The target is a putative bacterial GNAT-family acetyltransferase: MSYCIKCNVLDEKIYLNLHGKCQFAIYPEDDVKIGIESHLFDVVLYHDDLAIGMARIVGDNRLVFFIKDFMILPEYRGQKLSYLIMASLLKYIRQNGCEQAYIGLMATKGYERFYEKFGFIRRPNKDLGSGMVMFNEK

The starting design is a 75-residue minibinder: GKKDNILVLKVDIGDDGSKKVALVSFDPNEKDSTKEAKQEIEEELNKKKKLSIAEIFEIIYKILKKYDEKARKKQ

Co-folded model of the target and the binder:
């Protein structure tokens, strides 16, 4: 058996399959294609030929990097596989970002300690306000 | 478009407990350090025939982190 991390192989089929199996909201296939075409970097984790995890980065490739869609199928969690995904993302950012580049994400509830291990700052805190989100309506 | 598809890390686990590792870097300037990291990972993984998946990937992460920290200090 084998485990494999590949970079820049994400497509809409992998995206939709993992989002569905992880019970995240899904977008129409054509919108997913557009998003993937425009992002900076992606990682896909495989067990044999099965895609079991992903993450991607959006941003300007220098000042700001935002990590999105970080997920692993439930039956593969707790095996340190997420650490390799994160290591790959941070290596990309180290190679392309400037000193003090902004690296942001929105942690899924309950996973804040995981991200803190890599140096992410939990917000809100004494010095920093909340993260903010809204959802576009056409 | 899409960036070139490349293999970053592959771990093959044989029925006999042997582990074979492939590791590739984007940055050609890291070719030698990537080769060193790959060799160290493979040596550590093959010290025992039986390792859990979590143990395998903990070893890999610690070694990759070590080499990544060396690269940061060179900058």
């Amino acid at each position: 058996m084998s485990y494999c991390i590949k970079c820049n192989v994400l497509d809409e089929k992998i995206y939709l399959n993992l989002h569905g199996k992880c019970q995240f909201a899904i977008y129409p296939e054509d919108d997913v294609k557009i998003g993937i075409e425009s992002h900076l970097f992606d990682v896909v984790l495989y067990h044999d030929d099965l895609a079991i995890g992903m993450a991607r980065i959006v941003g300007d490739n220098r000042l700001v990097f935002f990590i999105k869609d970080f997920m692993i199928l439930p039956e593969y969690r707790g095996q340190k596989l997420s650490y390799l995904i994160m290591a790959s993302l941070l290596k990309y950012i180290r190679q392309n970002g400037c000193e003090q580049a902004y690296i942001g994400l929105m942690a899924t509830k309950g996973y804040e300690r995981f991200y803190e291990k890599f140096g992410f700052i939990r917000r809100p805190n004494k010095d920093l306000g909340s993260g903010m989100v809204m959802f576009n309506e056409k | 478009g899409k960036k070139d598809n490349i293999l970053v890390l592959k771990v093959d686990i044989g029925d006999d407990g042997s582990k074979k590792v492939a590791l590739v870097s984007f940055d050609p300037n890291e070719k030698d350090s990537t080769k060193e990291a790959k060799q160290e990972i493979e040596e550590e993984l093959n010290k025992k025939k039986k390792l859990s998946i979590a143990e395998i990937f903990e070893i890999i992460y610690k070694i990759l982190k070590k080499y990544d920290e060396k690269a940061r200090k060179k900058q």

The site has two main parts. The target's N-terminal strand, M1 to C7, forms backbone hydrogen bonds with the binder's first strand and the loop leading into it. Beside it, target residues from Q79 to R94, mostly helical, face the binder's second helix. All structures and outcomes here are computed predictions, with no affinity measurements behind them.

Each round makes one binder mutation in the working design, the best so far.

## Round 1: I60F

What happens when I60, in the second helix, becomes phenylalanine?

Result: Computed binding goes down. Either side chain rests against target L84, so the ring finds no new partner and may fit less well. Elsewhere, binder E58 gains a salt bridge to target K80, while binder F26 loses target C7. I60 stays.

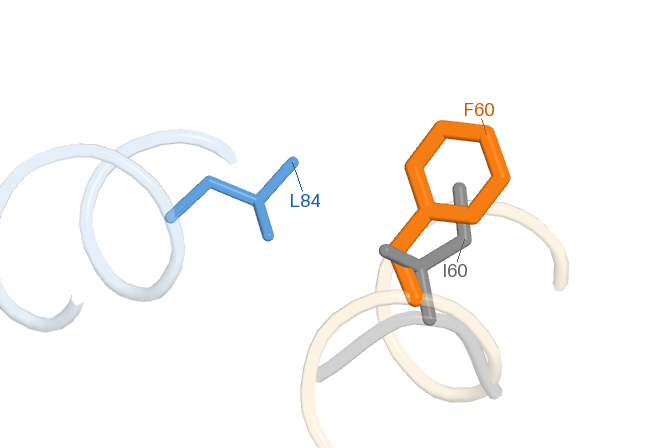
I60F beside target L84, with the old side chain gray, the new one orange and the target blue. In every panel, a dashed line is a polar contact in that particular model; a bond that most other predictions lack is treated as absent in the text.

## Round 2: K2N

Does K2N, in the binder's opening loop, make a difference?

Result: Predicted affinity is about the same. Lysine only grazes target E37, and asparagine only grazes target N8 and Y92, suggesting that neither is an anchor. Binder L7 loses contact with target K6, and the mutation is set aside.

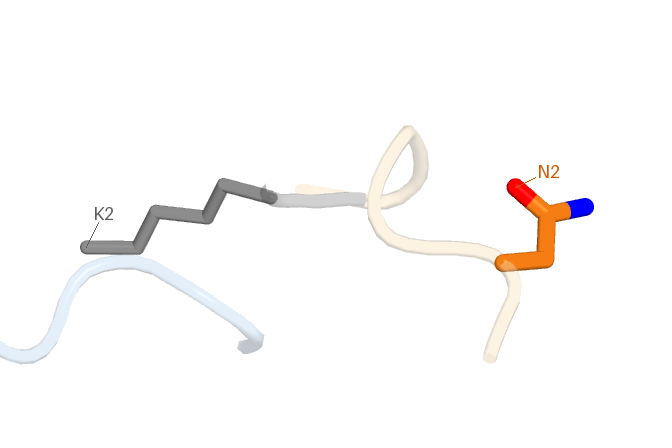
K2N, with the old binder overlaid on the new pose and no target residue near enough to draw.

## Round 3: I6A

What follows from trimming I6, just before the first strand, to alanine?

Result: I6A is expected to enhance affinity, and it enters the working design. The backbone hydrogen bond to target C7 survives. Binder L9 now leans on target I5, while binder L7 loses target C4 and K6, and binder F26 loses target F41. Removing the branched side chain may let the strand settle differently, though the contacts alone do not explain the gain.

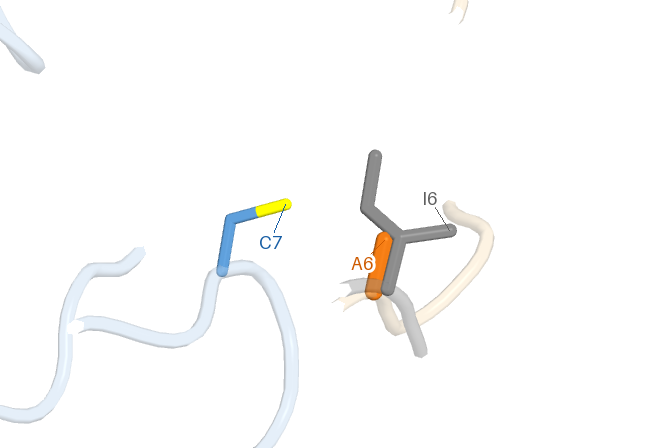
I6A next to target C7.

## Round 4: F57Y

How does adding a hydroxyl to F57, in the second helix, play out?

Result: F57Y is expected to reduce affinity sharply. Phenylalanine lies among target Y3, K80, L81 and L84, and tyrosine keeps all but K80. Binder L9 also loses its side-chain contact with target I5. The hydroxyl may be hard to accommodate in these largely nonpolar surroundings, and tyrosine is rejected.

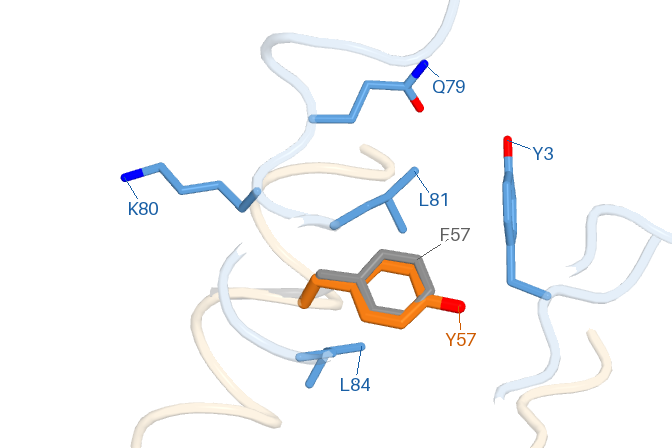
F57Y among target Y3, Q79, K80, L81 and L84.

## Round 5: K3V

What if K3, in the opening loop, becomes valine?

Result: Computed binding holds steady. Both residues merely brush target N8, so the charge seems dispensable. Binder A6 adds a contact with target C7, but the mutation is not kept.

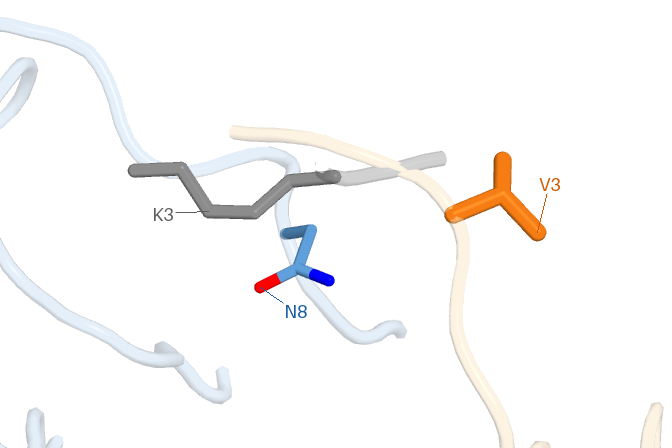
K3V near target N8, with the old binder superimposed on the new pose.

## Round 6: K3L

How does leucine fare at the same position?

Result: K3L is expected neither to help nor to hurt. The faint contact with target N8 lapses, and leucine finds no lasting partner for its nonpolar surface. K3 stays.

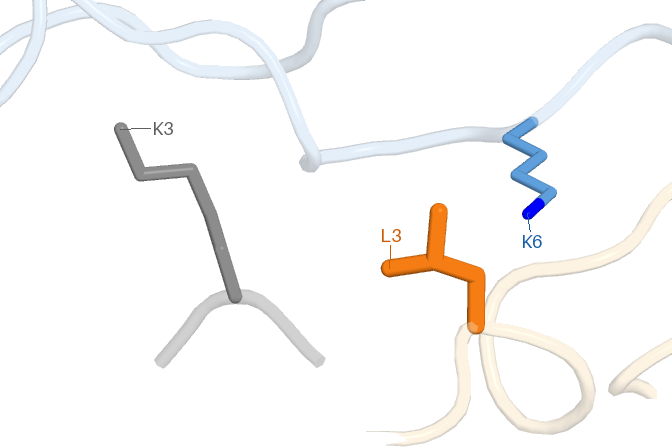
K3L and target K6, with the old binder overlaid on the new pose.

## Round 7: A54H

What does histidine do in place of A54, in the second helix?

Result: Predicted affinity hardly moves. Histidine keeps alanine's contact with target Q79 and reaches K80, while binder K3 meets target H39 and L40. The added contacts bring no clear benefit, so A54 stays.

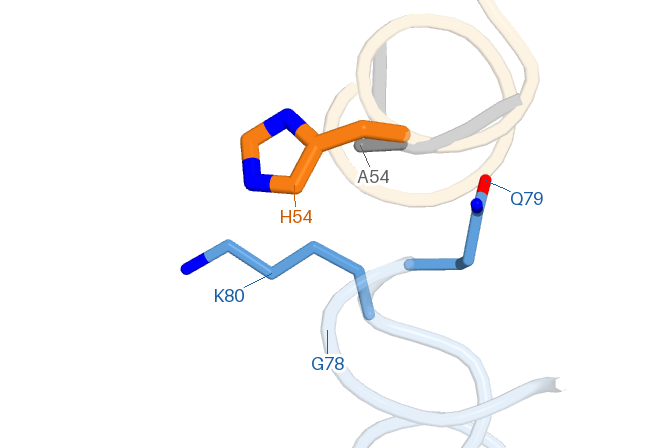
A54H beside target G78, Q79 and K80.

## Round 8: N5E

What comes of adding a negative charge to the opening loop with N5E?

Result: Computed binding is essentially unchanged. Glutamate lies against target V9 as asparagine does. Binder K3 gains a hydrogen bond to the backbone of target E37 and contacts with H39 and L40, to no evident effect. N5 is retained.

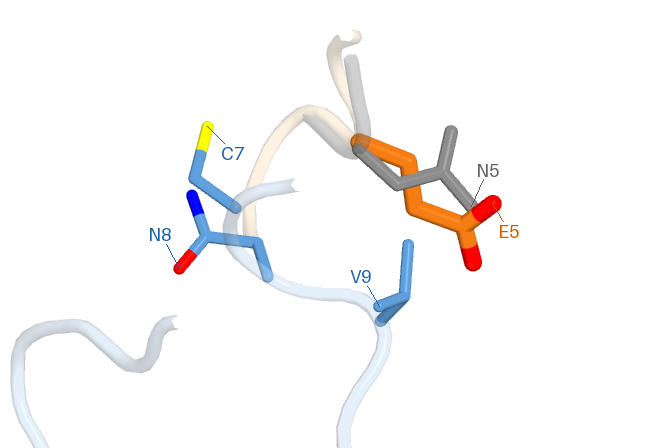
N5E with target C7, N8 and V9.

## Round 9: Y61F

What happens when Y61, in the second helix, loses its hydroxyl?

Result: Y61F is expected to leave affinity much as it is. The ring still meets target Y83, A87 and F118, though no longer L84, so the hydroxyl appears to contribute little. The working design keeps tyrosine.

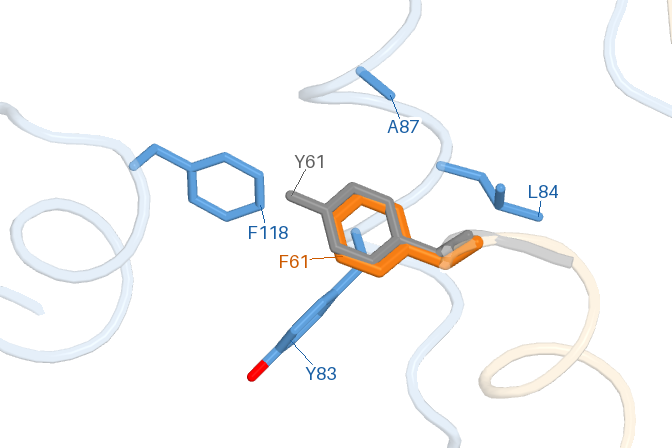
Y61F among target Y83, L84, A87 and F118.

## Round 10: A54Y

How does the second helix take to a tyrosine in place of A54?

Result: Computed binding stays level. Tyrosine preserves the contact with target Q79, adds a backbone hydrogen bond to it and touches K80. As with histidine, there seems to be room for a ring but little reward. It is not adopted.

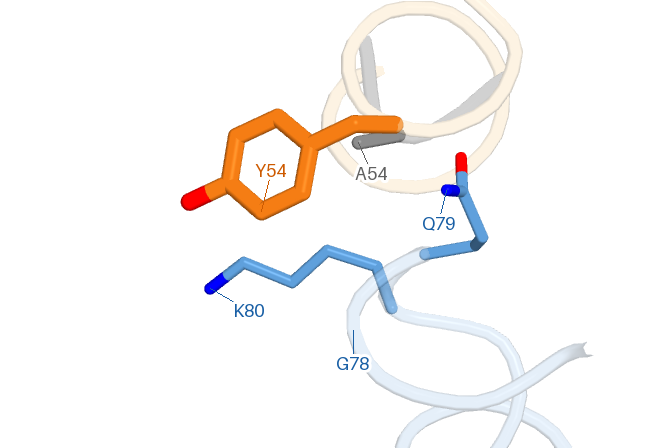
A54Y alongside target G78, Q79 and K80.

## Round 11: N5I

Does it matter if the loop residue N5 becomes isoleucine?

Result: N5I is predicted to be roughly neutral. A nonpolar side chain might seem suited to target V9, yet asparagine, glutamate and isoleucine all touch it with similar outcomes. N5 stays.

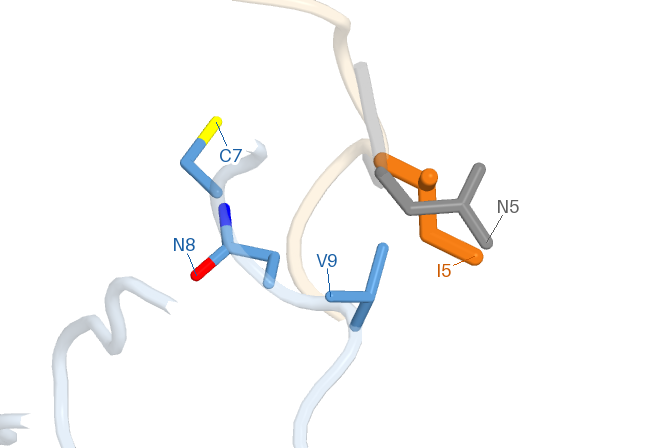
N5I near target C7, N8 and V9.

## Round 12: D12E

What is the effect of lengthening D12, in the first strand, to glutamate?

Result: Expected affinity is about the same. The charge is conserved, and the longer side chain still only skims target M1 and S2. The working design is unchanged.

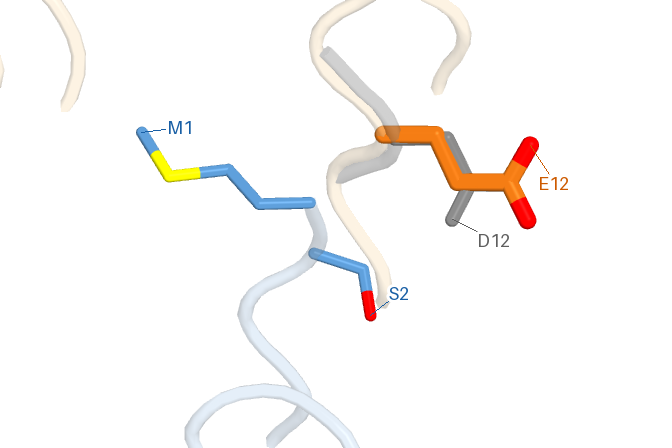
D12E beside target M1 and S2.

## Round 13: A6E

What if the alanine introduced at position 6 becomes glutamate?

Result: Computed binding shows no real shift. Glutamate keeps the backbone hydrogen bond to target C7 and also rests against that residue. Small size alone is therefore unlikely to explain round 3, and shedding isoleucine's branched shape may matter more. A6 stays.

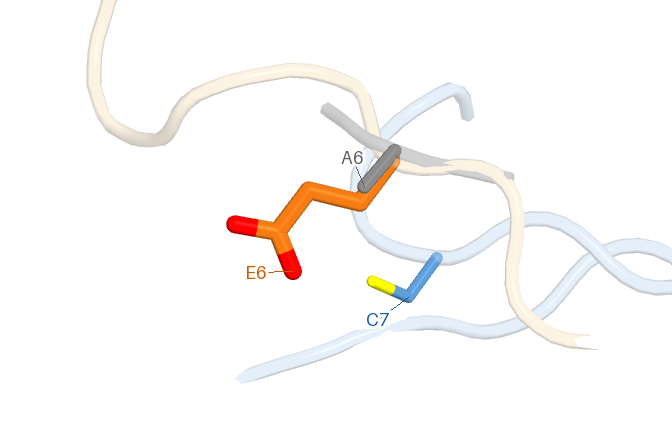
A6E next to target C7.

## Round 14: I13Y

How does the first strand respond to I13Y?

Result: The mutation is expected to hurt. Both residues touch target M1 and share a backbone hydrogen bond with it. Binder K10 and D68 even gain contacts with target S2 and R94, respectively, so the contacts leave the decline unexplained. I13 is kept.

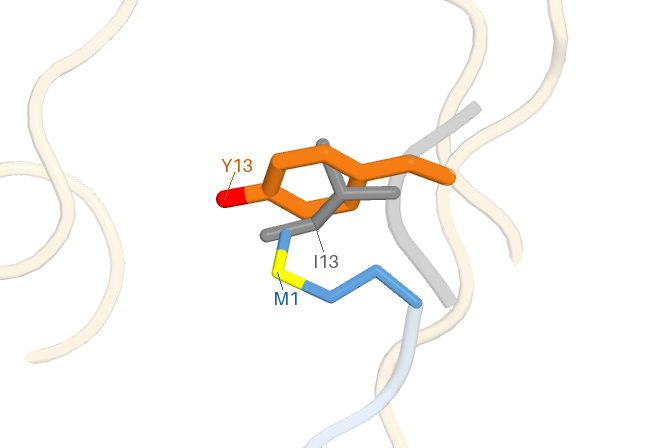
I13Y with target M1.

## Round 15: D4I

What happens when the acidic D4, in the opening loop, becomes isoleucine?

Result: Predicted affinity is little changed. Aspartate makes only glancing contact with target C7 and N8, and isoleucine has no stable partner, so there is probably little to lose. Binder K3 picks up target L40, but D4 stays.

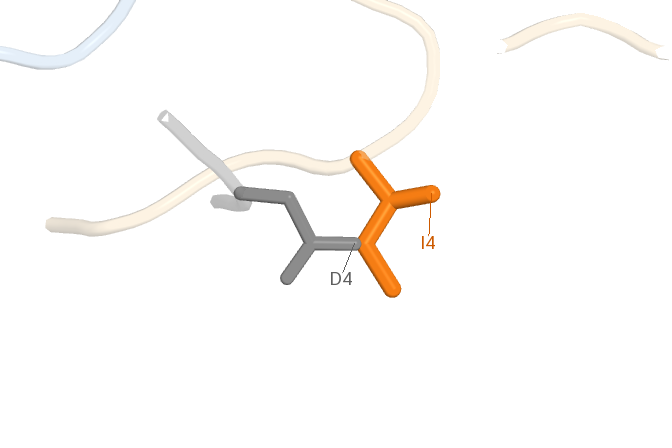
D4I, with no target residue close enough to show.

## Round 16: F57W

What does tryptophan do in place of F57, in the second helix?

Result: Computed binding goes down, and the mutation is dropped. Like tyrosine, tryptophan retains target Y3, L81 and L84 but loses K80, while binder K3 gains target H39. Crowding is plausible, but size cannot be the whole explanation, because the smaller tyrosine fares worse.

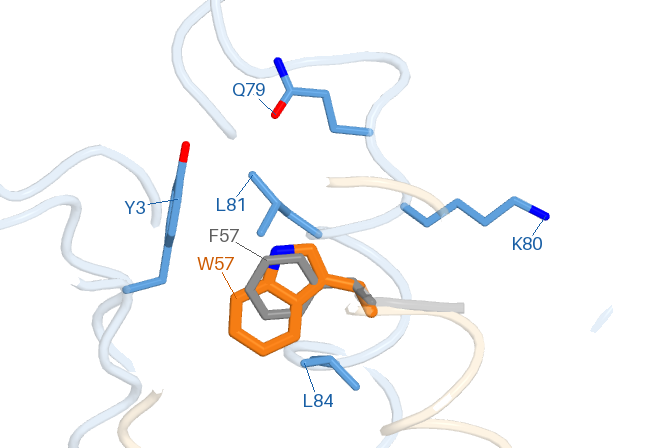
F57W among target Y3, Q79, K80, L81 and L84.

## Round 17: F57V

What does valine do at that same position?

Result: F57V is expected to enhance affinity greatly, and it joins the working design. Valine gives up target Y3 but holds K80, L81 and L84. Binder L9 shifts its side-chain contact from target I5 to L84, binder I53 reaches target L81, and binder K10 meets target S2. A compact, nonpolar residue may let its neighbors close in where all three aromatic rings hold them off.

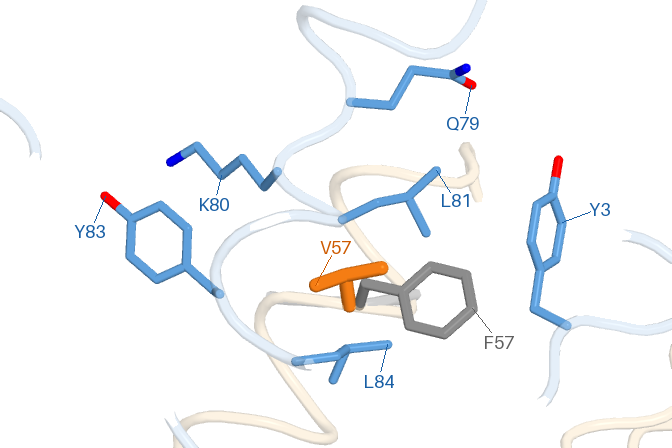
F57V among target Y3, Q79, K80, L81, Y83 and L84.

## What the target wants

The best design carries I6A and F57V, with a confidently modelled interface and computed binding far above that of the start: GKKDNALVLKVDIGDDGSKKVALVSFDPNEKDSTKEAKQEIEEELNKKKKLSIAEIVEIIYKILKKYDEKARKKQ

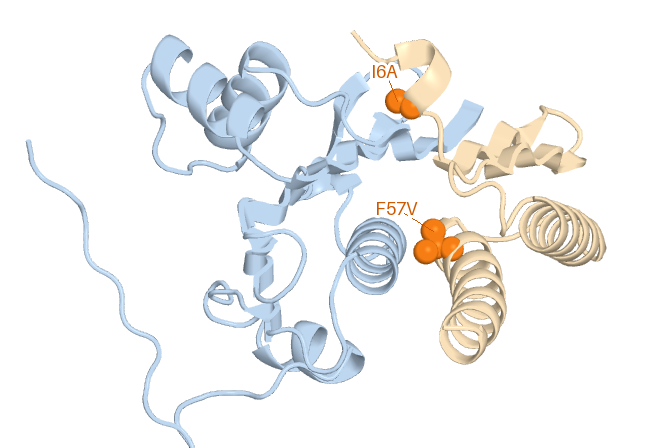
The final complex, with the target pale blue, the binder pale orange and the side chains changed by I6A and F57V as orange spheres.

The predictions favor a binder that pairs with the target's N-terminal strand and fits a helix closely beside it. Binder A6, V8, L9, V11 and I13 supply backbone hydrogen bonds to target C7, I5, Y3 and M1. Position 6 does better with alanine or glutamate than with isoleucine, and position 13 prefers isoleucine to tyrosine.

On the helix, binder I53, V57 and I60 cover the nonpolar patch around target L81 and L84. The strongest predicted preference is for compact valine at 57, while position 61 can meet target Y83, A87 and F118 with either tyrosine or phenylalanine. Acidic binder residues form salt bridges around this core, E30 with target K91 and R94, E58 with K80 and D68 with R94, though no round mutates them.

The substitutions tried at binder positions 2 to 5, 12 and 54 make little difference, even when they add contacts. Above all, the predictions favor keeping positions 13, 57 and 60 aliphatic and avoiding aromatic rings there.